# Reading a nanobody interface with a TfoX N-terminal domain-containing protein

Target, a TfoX N-terminal domain-containing protein: MRDIMKYYSDDEMKHLRTTFEETVLHWPQVSTKMMFGCPCYQVNGRLFAFLVTNGLVITQLDKADREALSNQHQTTFFQAGKKIVRGWVRLSTNNKKDLDRLMPYVRKGYESALRKE

Starting nanobody: QVQLVESGGGLVQAGGSLTLSCVASGRTLSDFQMGWFRQAPGKEREFVAAISRSGGSTNYADSVKGRFTISRDDAKNTVYLQMNSLKPEETAVYYCAADEADLPVFDEEYVDYWGQGTQVTVSS

Backbone model:
């Protein structure tokens, strides 16, 4: 059983995934692939975001942007068991309107990942 | 407190095959997602392959799909990388990597333990 499918259900997320991808896949040098059942988004091979059921994780925000995001939206750090990944900010979203409000931060994560080249 | 030791590297002609092994000690391999990375001279370390804790899910870099196979044998506390149809550009130091969390991705920045690496050289 691959990681017990505890992070992502395509049946629940397909409409949001489609909307998300219509924006991010047009950004220069972006690619996507499934890793352990989650759609992952990379620029030049560096991860900047991935989708989970009813959520979005942004992985490349600096501390200031993570703090700005948490002031405007409810955020958590991504957690698996006892491991907390403090660079990975999880945001709940289950509709297009909420997703669109988060896209500026996805863009910031993308730009941060692109600069590390 | 985990040590990872790679073996099986060496010199091989283009088109040939090698099997890399990574033996874990200190803790059982069943606690970990496992992966392989490689670093060619003058290049950044790059992802090669990953396998979930259960062994039920694998992921590969596009450049190696169909030619490389990652597997695990938890009874022997060992993860393997079977490399077939090797190309000169795959000359690199190959590193075993372990991540003890059930993360949905295998990301170099969050690897918990690294091996020392084993050299693979593919001659023309």
């Amino acid at each position: 059983m691959r990681d017990i499918m505890k992070y992502y259900s395509d049946d629940e997320m397909k409409h949001l995934r489609t909307t998300f991808e219509e924006t991010v896949l047009h950004w220069p040098q972006v690619s996507t692939k499934m890793m352990f059942g989650c759609p992952c988004y990379q620029v030049n091979g560096r991860l900047f975001a991935f989708l989970v059921t009813n959520g979005l994780v942004i992985t490349q925000l600096d501390k200031a942007d993570r703090e700005a995001l948490s002031n405007q939206h409810q955020t958590t750090f991504f957690q698996a068991g006892k491991k907390i990944v403090r660079g990975w900010v999880r945001l709940s979203t289950n509709n297009k309107k909420d997703l669109d409000r988060l896209m500026p931060y996805v863009r910031k994560g993308y730009e941060s990942a692109l600069r590390k080249e | 407190q985990v040590q990872l030791v790679e073996s099986g590297g060496g010199l091989v002609q283009a088109g040939g095959s090698l099997t890399l092994s990574c033996v874990a000690s200190g803790r059982t391999l069943s606690d970990f997602q496992m992966g392989w990375f490689r670093q060619a001279p003058g290049k950044e370390r790059e992802f090669v392959a990953a396998i979930s804790r259960s062994g039920g899910s694998t992921n590969y870099a596009d450049s190696v799909k169909g030619r490389f196979t990652i597997s695990r044998d938890d009874a022997k506390n060992t993860v393997y990388l079977q490399m077939n149809s090797l190309k000169p550009e795959e000359t690199a130091v190959y590193y075993c990597a372990a991540d003890e969390a059930d993360l949905p991705v295998f990301d170099e920045e969050y690897v918990d333990y690294w091996g020392q690496g084993t050299q693979v050289t593919v001659s023309s």

The target site includes a loop carrying M35 and F36, with K33 beside it, and a largely nonpolar surface formed by Y7, C38, L47, F50, F78, V85 and W88, bordered by K83. The nanobody's CDR2 lies against the loop, and CDR3 covers the nonpolar surface. Numbering runs sequentially along each chain, without an antibody scheme.

All structures and binding changes here are computed, not measured. Each step mutates the working design, the best nanobody so far. Target residues are labelled as such; all others belong to the binder.

## CDR3 and its neighbours in CDR2

Step 1. In CDR3, Y110 rests on target V85 and W88 and makes a backbone hydrogen bond to target K83, which also forms a salt bridge with D112. Is binding lower or higher after Y110R+D112Y?

Prediction: Lower, so the starting design stays. The variant cannot be placed reliably. Losing the salt bridge or bringing arginine near a lysine could each be responsible.

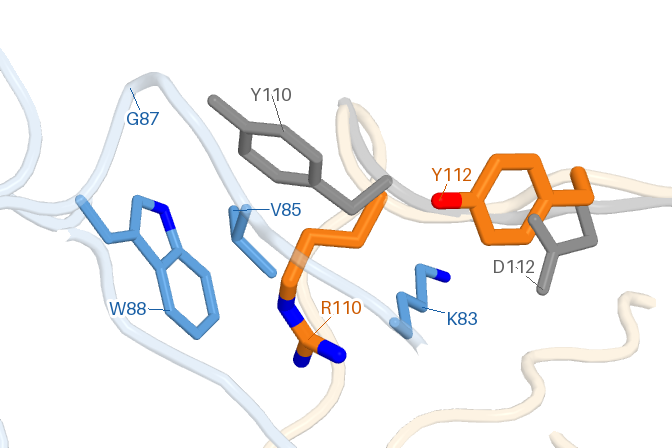
Y110R+D112Y overlaid on the earlier pose near target K83, V85 and W88, with old side chains gray, new ones orange and target residues blue. These views use one predicted model apiece and draw its polar contacts as dashes; the discussion ignores those that don't recur across predictions.

Step 2. A50 in CDR2 grazes target F36, while P104 in CDR3 nestles among target Y7, C38, F50 and F78. Does A50M+P104M improve or worsen binding?

Prediction: It worsens it, and the pair is dropped. No dependable pose emerges. Proline's compact ring may suit this hollow and steady the loop, though A50M could share the blame.

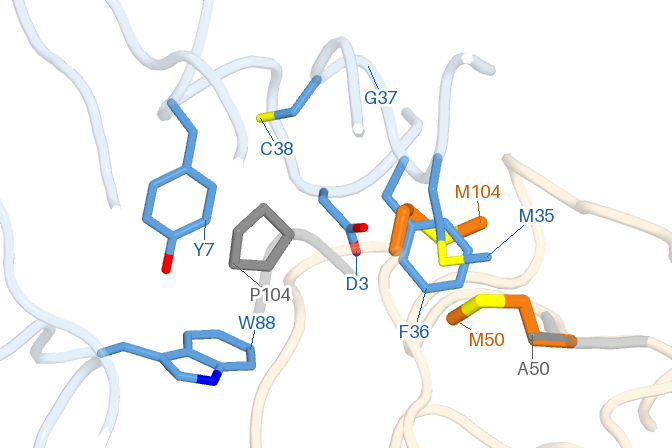
A50M+P104M overlaid on the earlier pose near target Y7, F36 and C38.

Step 3. S52 in CDR2 touches target F36. D102 in CDR3 hydrogen-bonds through its backbone to target Y7 and sits near the like-charged target D3. Would you expect S52N+D102G to help the binder engage?

Prediction: Yes, it should help, and this becomes the working design. N52 still touches target F36, and A50 now leans on that ring too. G102 keeps the backbone bond without the charge. This step alone cannot say which mutation matters.

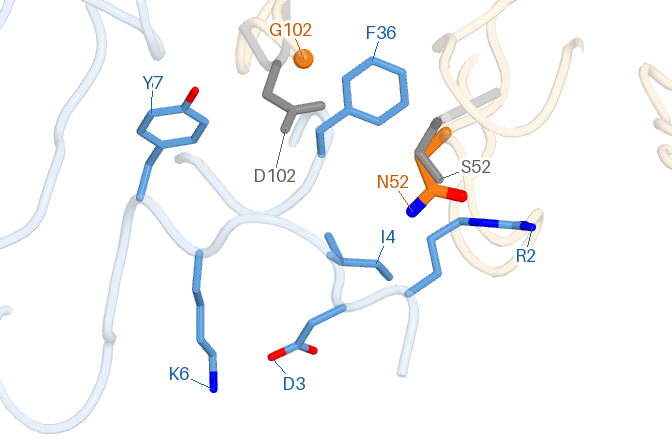
S52N+D102G beside target D3, Y7 and F36.

Step 4. G56 in CDR2 makes no lasting contact with the target. True or false: the G56V variant binds less tightly than the working design.

Prediction: False; binding is roughly equal, and G56 stays. Valine finds no steady partner either, which probably explains the indifference.

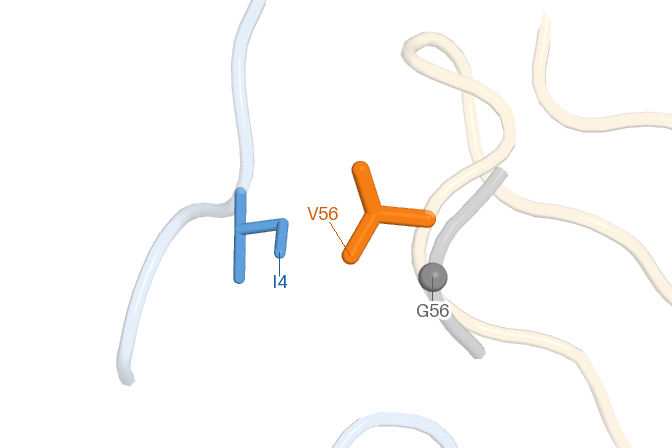
G56V with target I4.

Step 5. G102 holds target Y7 through its backbone. Does G102D raise, lower or preserve binding?

Prediction: It raises it, and the mutation is kept. The backbone bond persists, N59 gains a hydrogen bond to target K33, and V105 trades target L47 for W88. Aspartate may restrain the loop better than flexible glycine. The design now differs from the start only by S52N, so asparagine appears to account for the earlier gain.

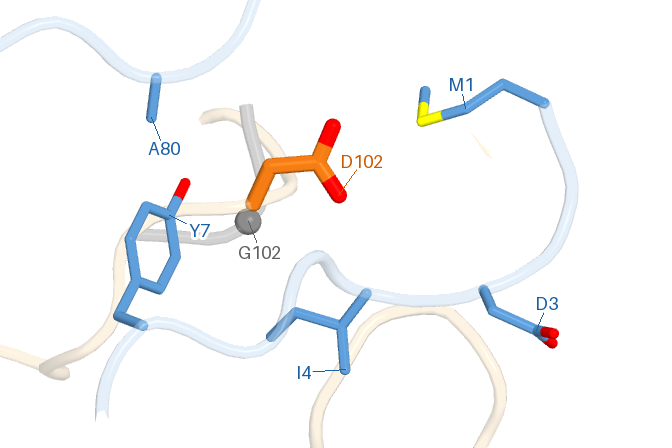
G102D near target D3, I4 and Y7.

Step 6. Y110 still lies on target V85 and W88, its backbone bonded to target K83. Is binding preserved in the Y110V variant?

Prediction: Preserved and improved, so V110 is carried forward. Valine keeps these contacts. Elsewhere, the Y60 backbone bonds to target K33, L103 reaches target A80, and V105 regains target L47. A smaller nonpolar side chain may let the binder settle more closely.

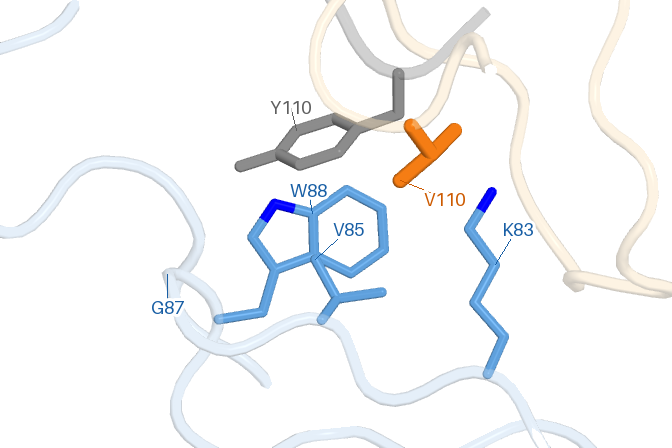
Y110V beside target K83, V85 and W88.

## Around the target's M35 and F36 loop

Step 7. F106 in CDR3 presses against target M35 and F36. Is binding lower or higher after F106K?

Prediction: Much lower, and F106 stays. The variant has no trustworthy pose. Lysine probably fails because it replaces a broad nonpolar ring with a charge that is costly to bury against methionine and phenylalanine.

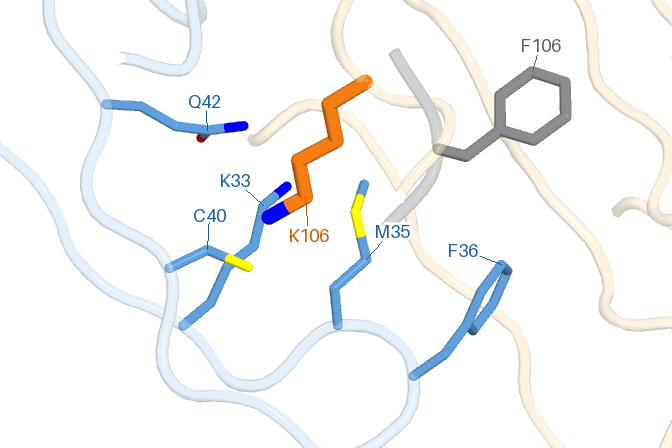
F106K overlaid on the earlier pose near target K33, M35 and F36.

Step 8. In CDR2, N52 touches target F36. N59 contacts target K33 and M35 and hydrogen-bonds to target K33 and the target M34 backbone. Does N52H+N59H improve or worsen binding?

Prediction: It worsens it, so both asparagines stay. H52 touches target I4 and F36. H59 bonds to the backbone of target M34 and F36 and rests on target M35 and F36, but lets go of target K33. That loss may outweigh the new contacts, though neither histidine is tested alone.

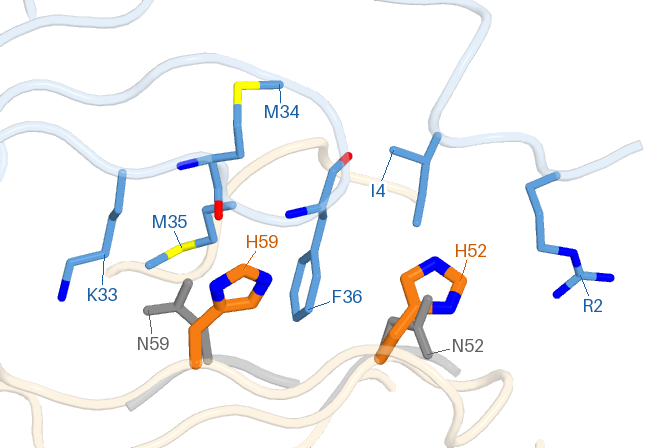
N52H+N59H near target I4, K33, M34, M35 and F36.

Step 9. S57 in CDR2 touches target F36. P104 fills its hollow among target Y7, C38, F50 and F78, and shares a backbone hydrogen bond with target F36. Would you expect S57N+P104F to help engagement?

Prediction: No, it should hinder engagement severely, and the pair is discarded. The pose is too uncertain to read. As in step 2, a larger residue replaces P104, suggesting a tight space, but again a second mutation clouds the inference.

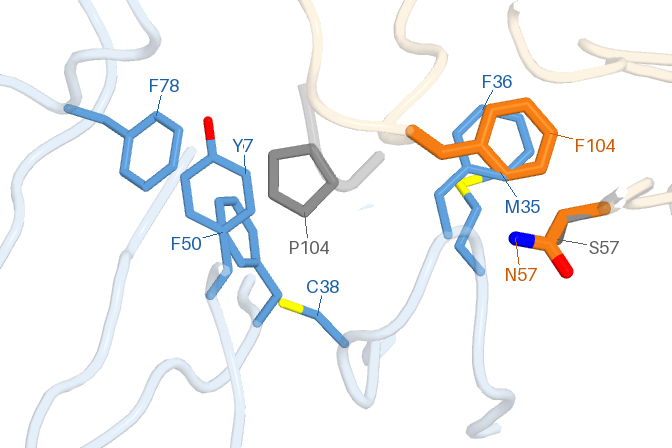
S57N+P104F overlaid on the earlier pose near target Y7, F36, F50 and F78.

Step 10. I51 in CDR2 only brushes target F36, while N52 sits against it. True or false: the I51W+N52W variant binds less tightly than the working design.

Prediction: True, far less tightly, and it is set aside. The tryptophans meet target F36 much as their predecessors do. However, S57 loses that ring, and N59 gains it while no longer resting against target K33. The added bulk may distort CDR2.

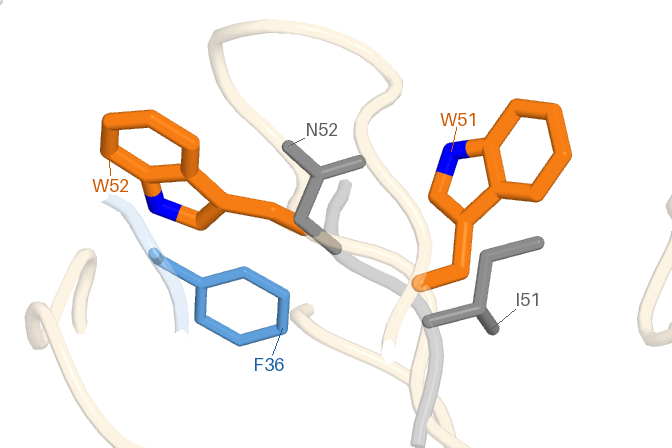
I51W+N52W beside target F36.

Step 11. F106 covers target M35 and F36, and its CDR3 neighbour D107 lies against target L47 and W88. Does F106K+D107Y raise, lower or preserve binding?

Prediction: It lowers it sharply, leaving the working design unchanged. No reliable placement is found. F106K alone already has a large predicted cost, so we learn only that D107Y does not rescue it.

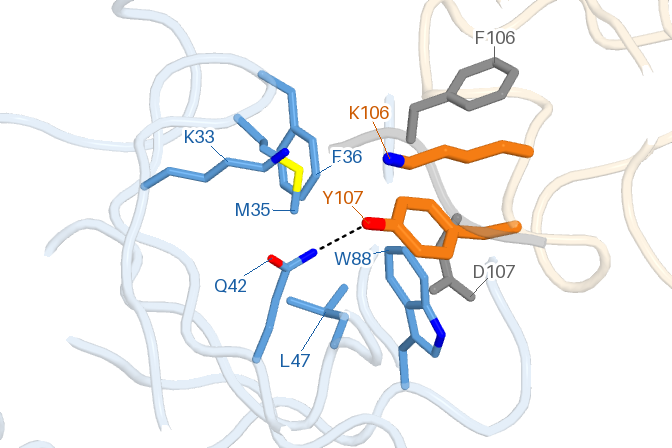
F106K+D107Y near target M35, F36, L47 and W88.

Step 12. N59 lies against target K33 and M35, hydrogen-bonding to target K33 and the target M34 backbone. Is binding preserved in the N59M variant?

Prediction: No, it is greatly reduced, and N59 stays. Methionine keeps the nonpolar contacts but loses the hydrogen bonds. D62 gains a salt bridge with target K33, while P104 slips away from target F50. This single mutation suggests that the asparagine's polar amide matters, and that a salt bridge elsewhere is no substitute.

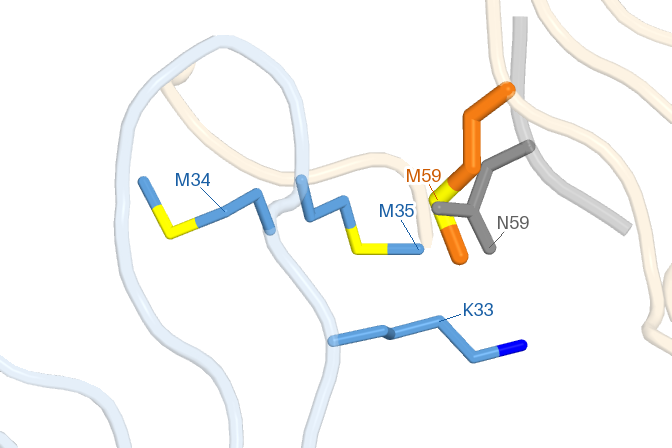
N59M beside target K33, M34 and M35.

## The target's aromatic surface and the interface rim

Step 13. I51 has only a glancing contact with target F36, and L103 in CDR3 rests on target F78 and A80. Is binding lower or higher after I51L+L103F?

Prediction: Higher, and both mutations are carried forward. L51 remains marginal, while F103 spreads across target F78, A80, K83, V85 and W88. E109 gains target V85 but loses a hydrogen bond to target W88, and V110 leaves target V85. A broad ring plausibly suits this aromatic surface, although I51L may also contribute.

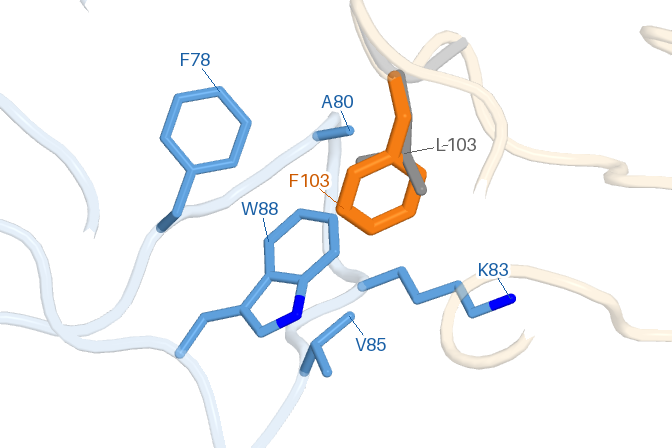
L103F among target F78, A80, K83, V85 and W88.

Step 14. G56 has no steady partner, and D99 in CDR3 now only skims target K83. Does G56V+D99I improve or worsen binding?

Prediction: Neither; it looks neutral and is not adopted. V56 stays free, and I99 also skims target K83. Framework E44 loses target K116 and E117, while A101, E109 and V110 gain contacts with target A80, W88 and V85, respectively. These shifts may offset one another.

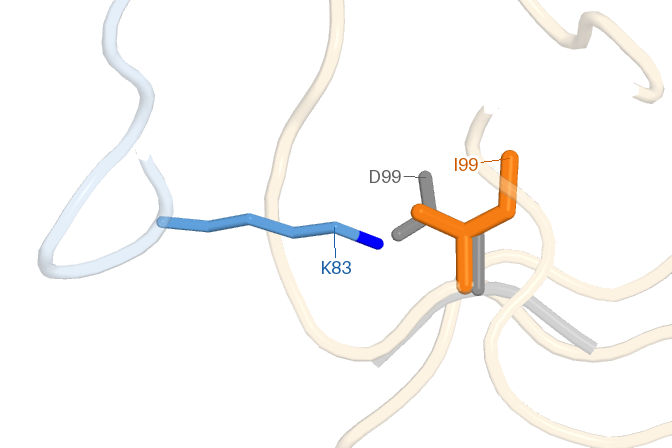
D99I near target K83.

Step 15. G56 remains clear of the target, while S57 touches target F36. Would you expect G56V+S57M to help engagement?

Prediction: No, engagement seems unaffected, and the working design stands. V56 again finds no partner. M57 keeps target F36 and reaches target I4, but this contact may be too peripheral to matter.

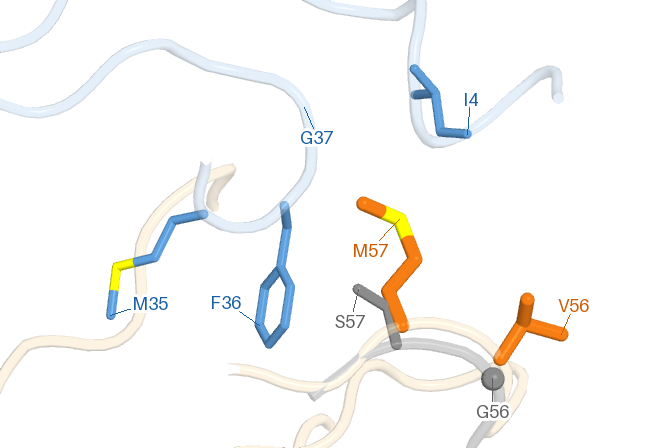
G56V+S57M near target I4, M35, F36 and G37.

## What the target wants from a binder

The best design carries I51L+S52N+L103F+Y110V. It is predicted to bind far better than the start, with a confidently modelled interface.

Final nanobody: QVQLVESGGGLVQAGGSLTLSCVASGRTLSDFQMGWFRQAPGKEREFVAALNRSGGSTNYADSVKGRFTISRDDAKNTVYLQMNSLKPEETAVYYCAADEADFPVFDEEVVDYWGQGTQVTVSS

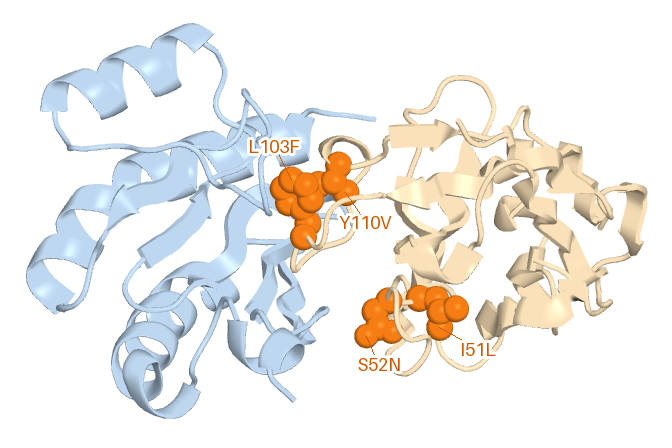
The final complex, with the target pale blue, the binder pale orange and side chains that differ from the start as orange spheres.

The predictions favor a nonpolar CDR3 core. F103 spans the target surface from F78 to W88, compact P104 fits beside target Y7 and C38, V105 meets target C40, L47, F50 and W88, and F106 covers target M35. Small, nonpolar valine is preferred to tyrosine at 110.

Around that core, they favor modest polar side chains: N52 against target F36, N59 bonding to target K33 and the target M34 backbone, and aspartate over glycine at 102. D112 retains its salt bridge with target K83, though its value is never tested alone. Positions 56, 57 and 99 appear to tolerate the nonpolar replacements in the neutral steps, without benefit.

The clearest things to avoid are lysine at 106 and loss of hydrogen bonding at 59. Paired mutations also caution against larger residues at 104, bulky rings at 51 and 52, and arginine at 110 combined with loss of D112.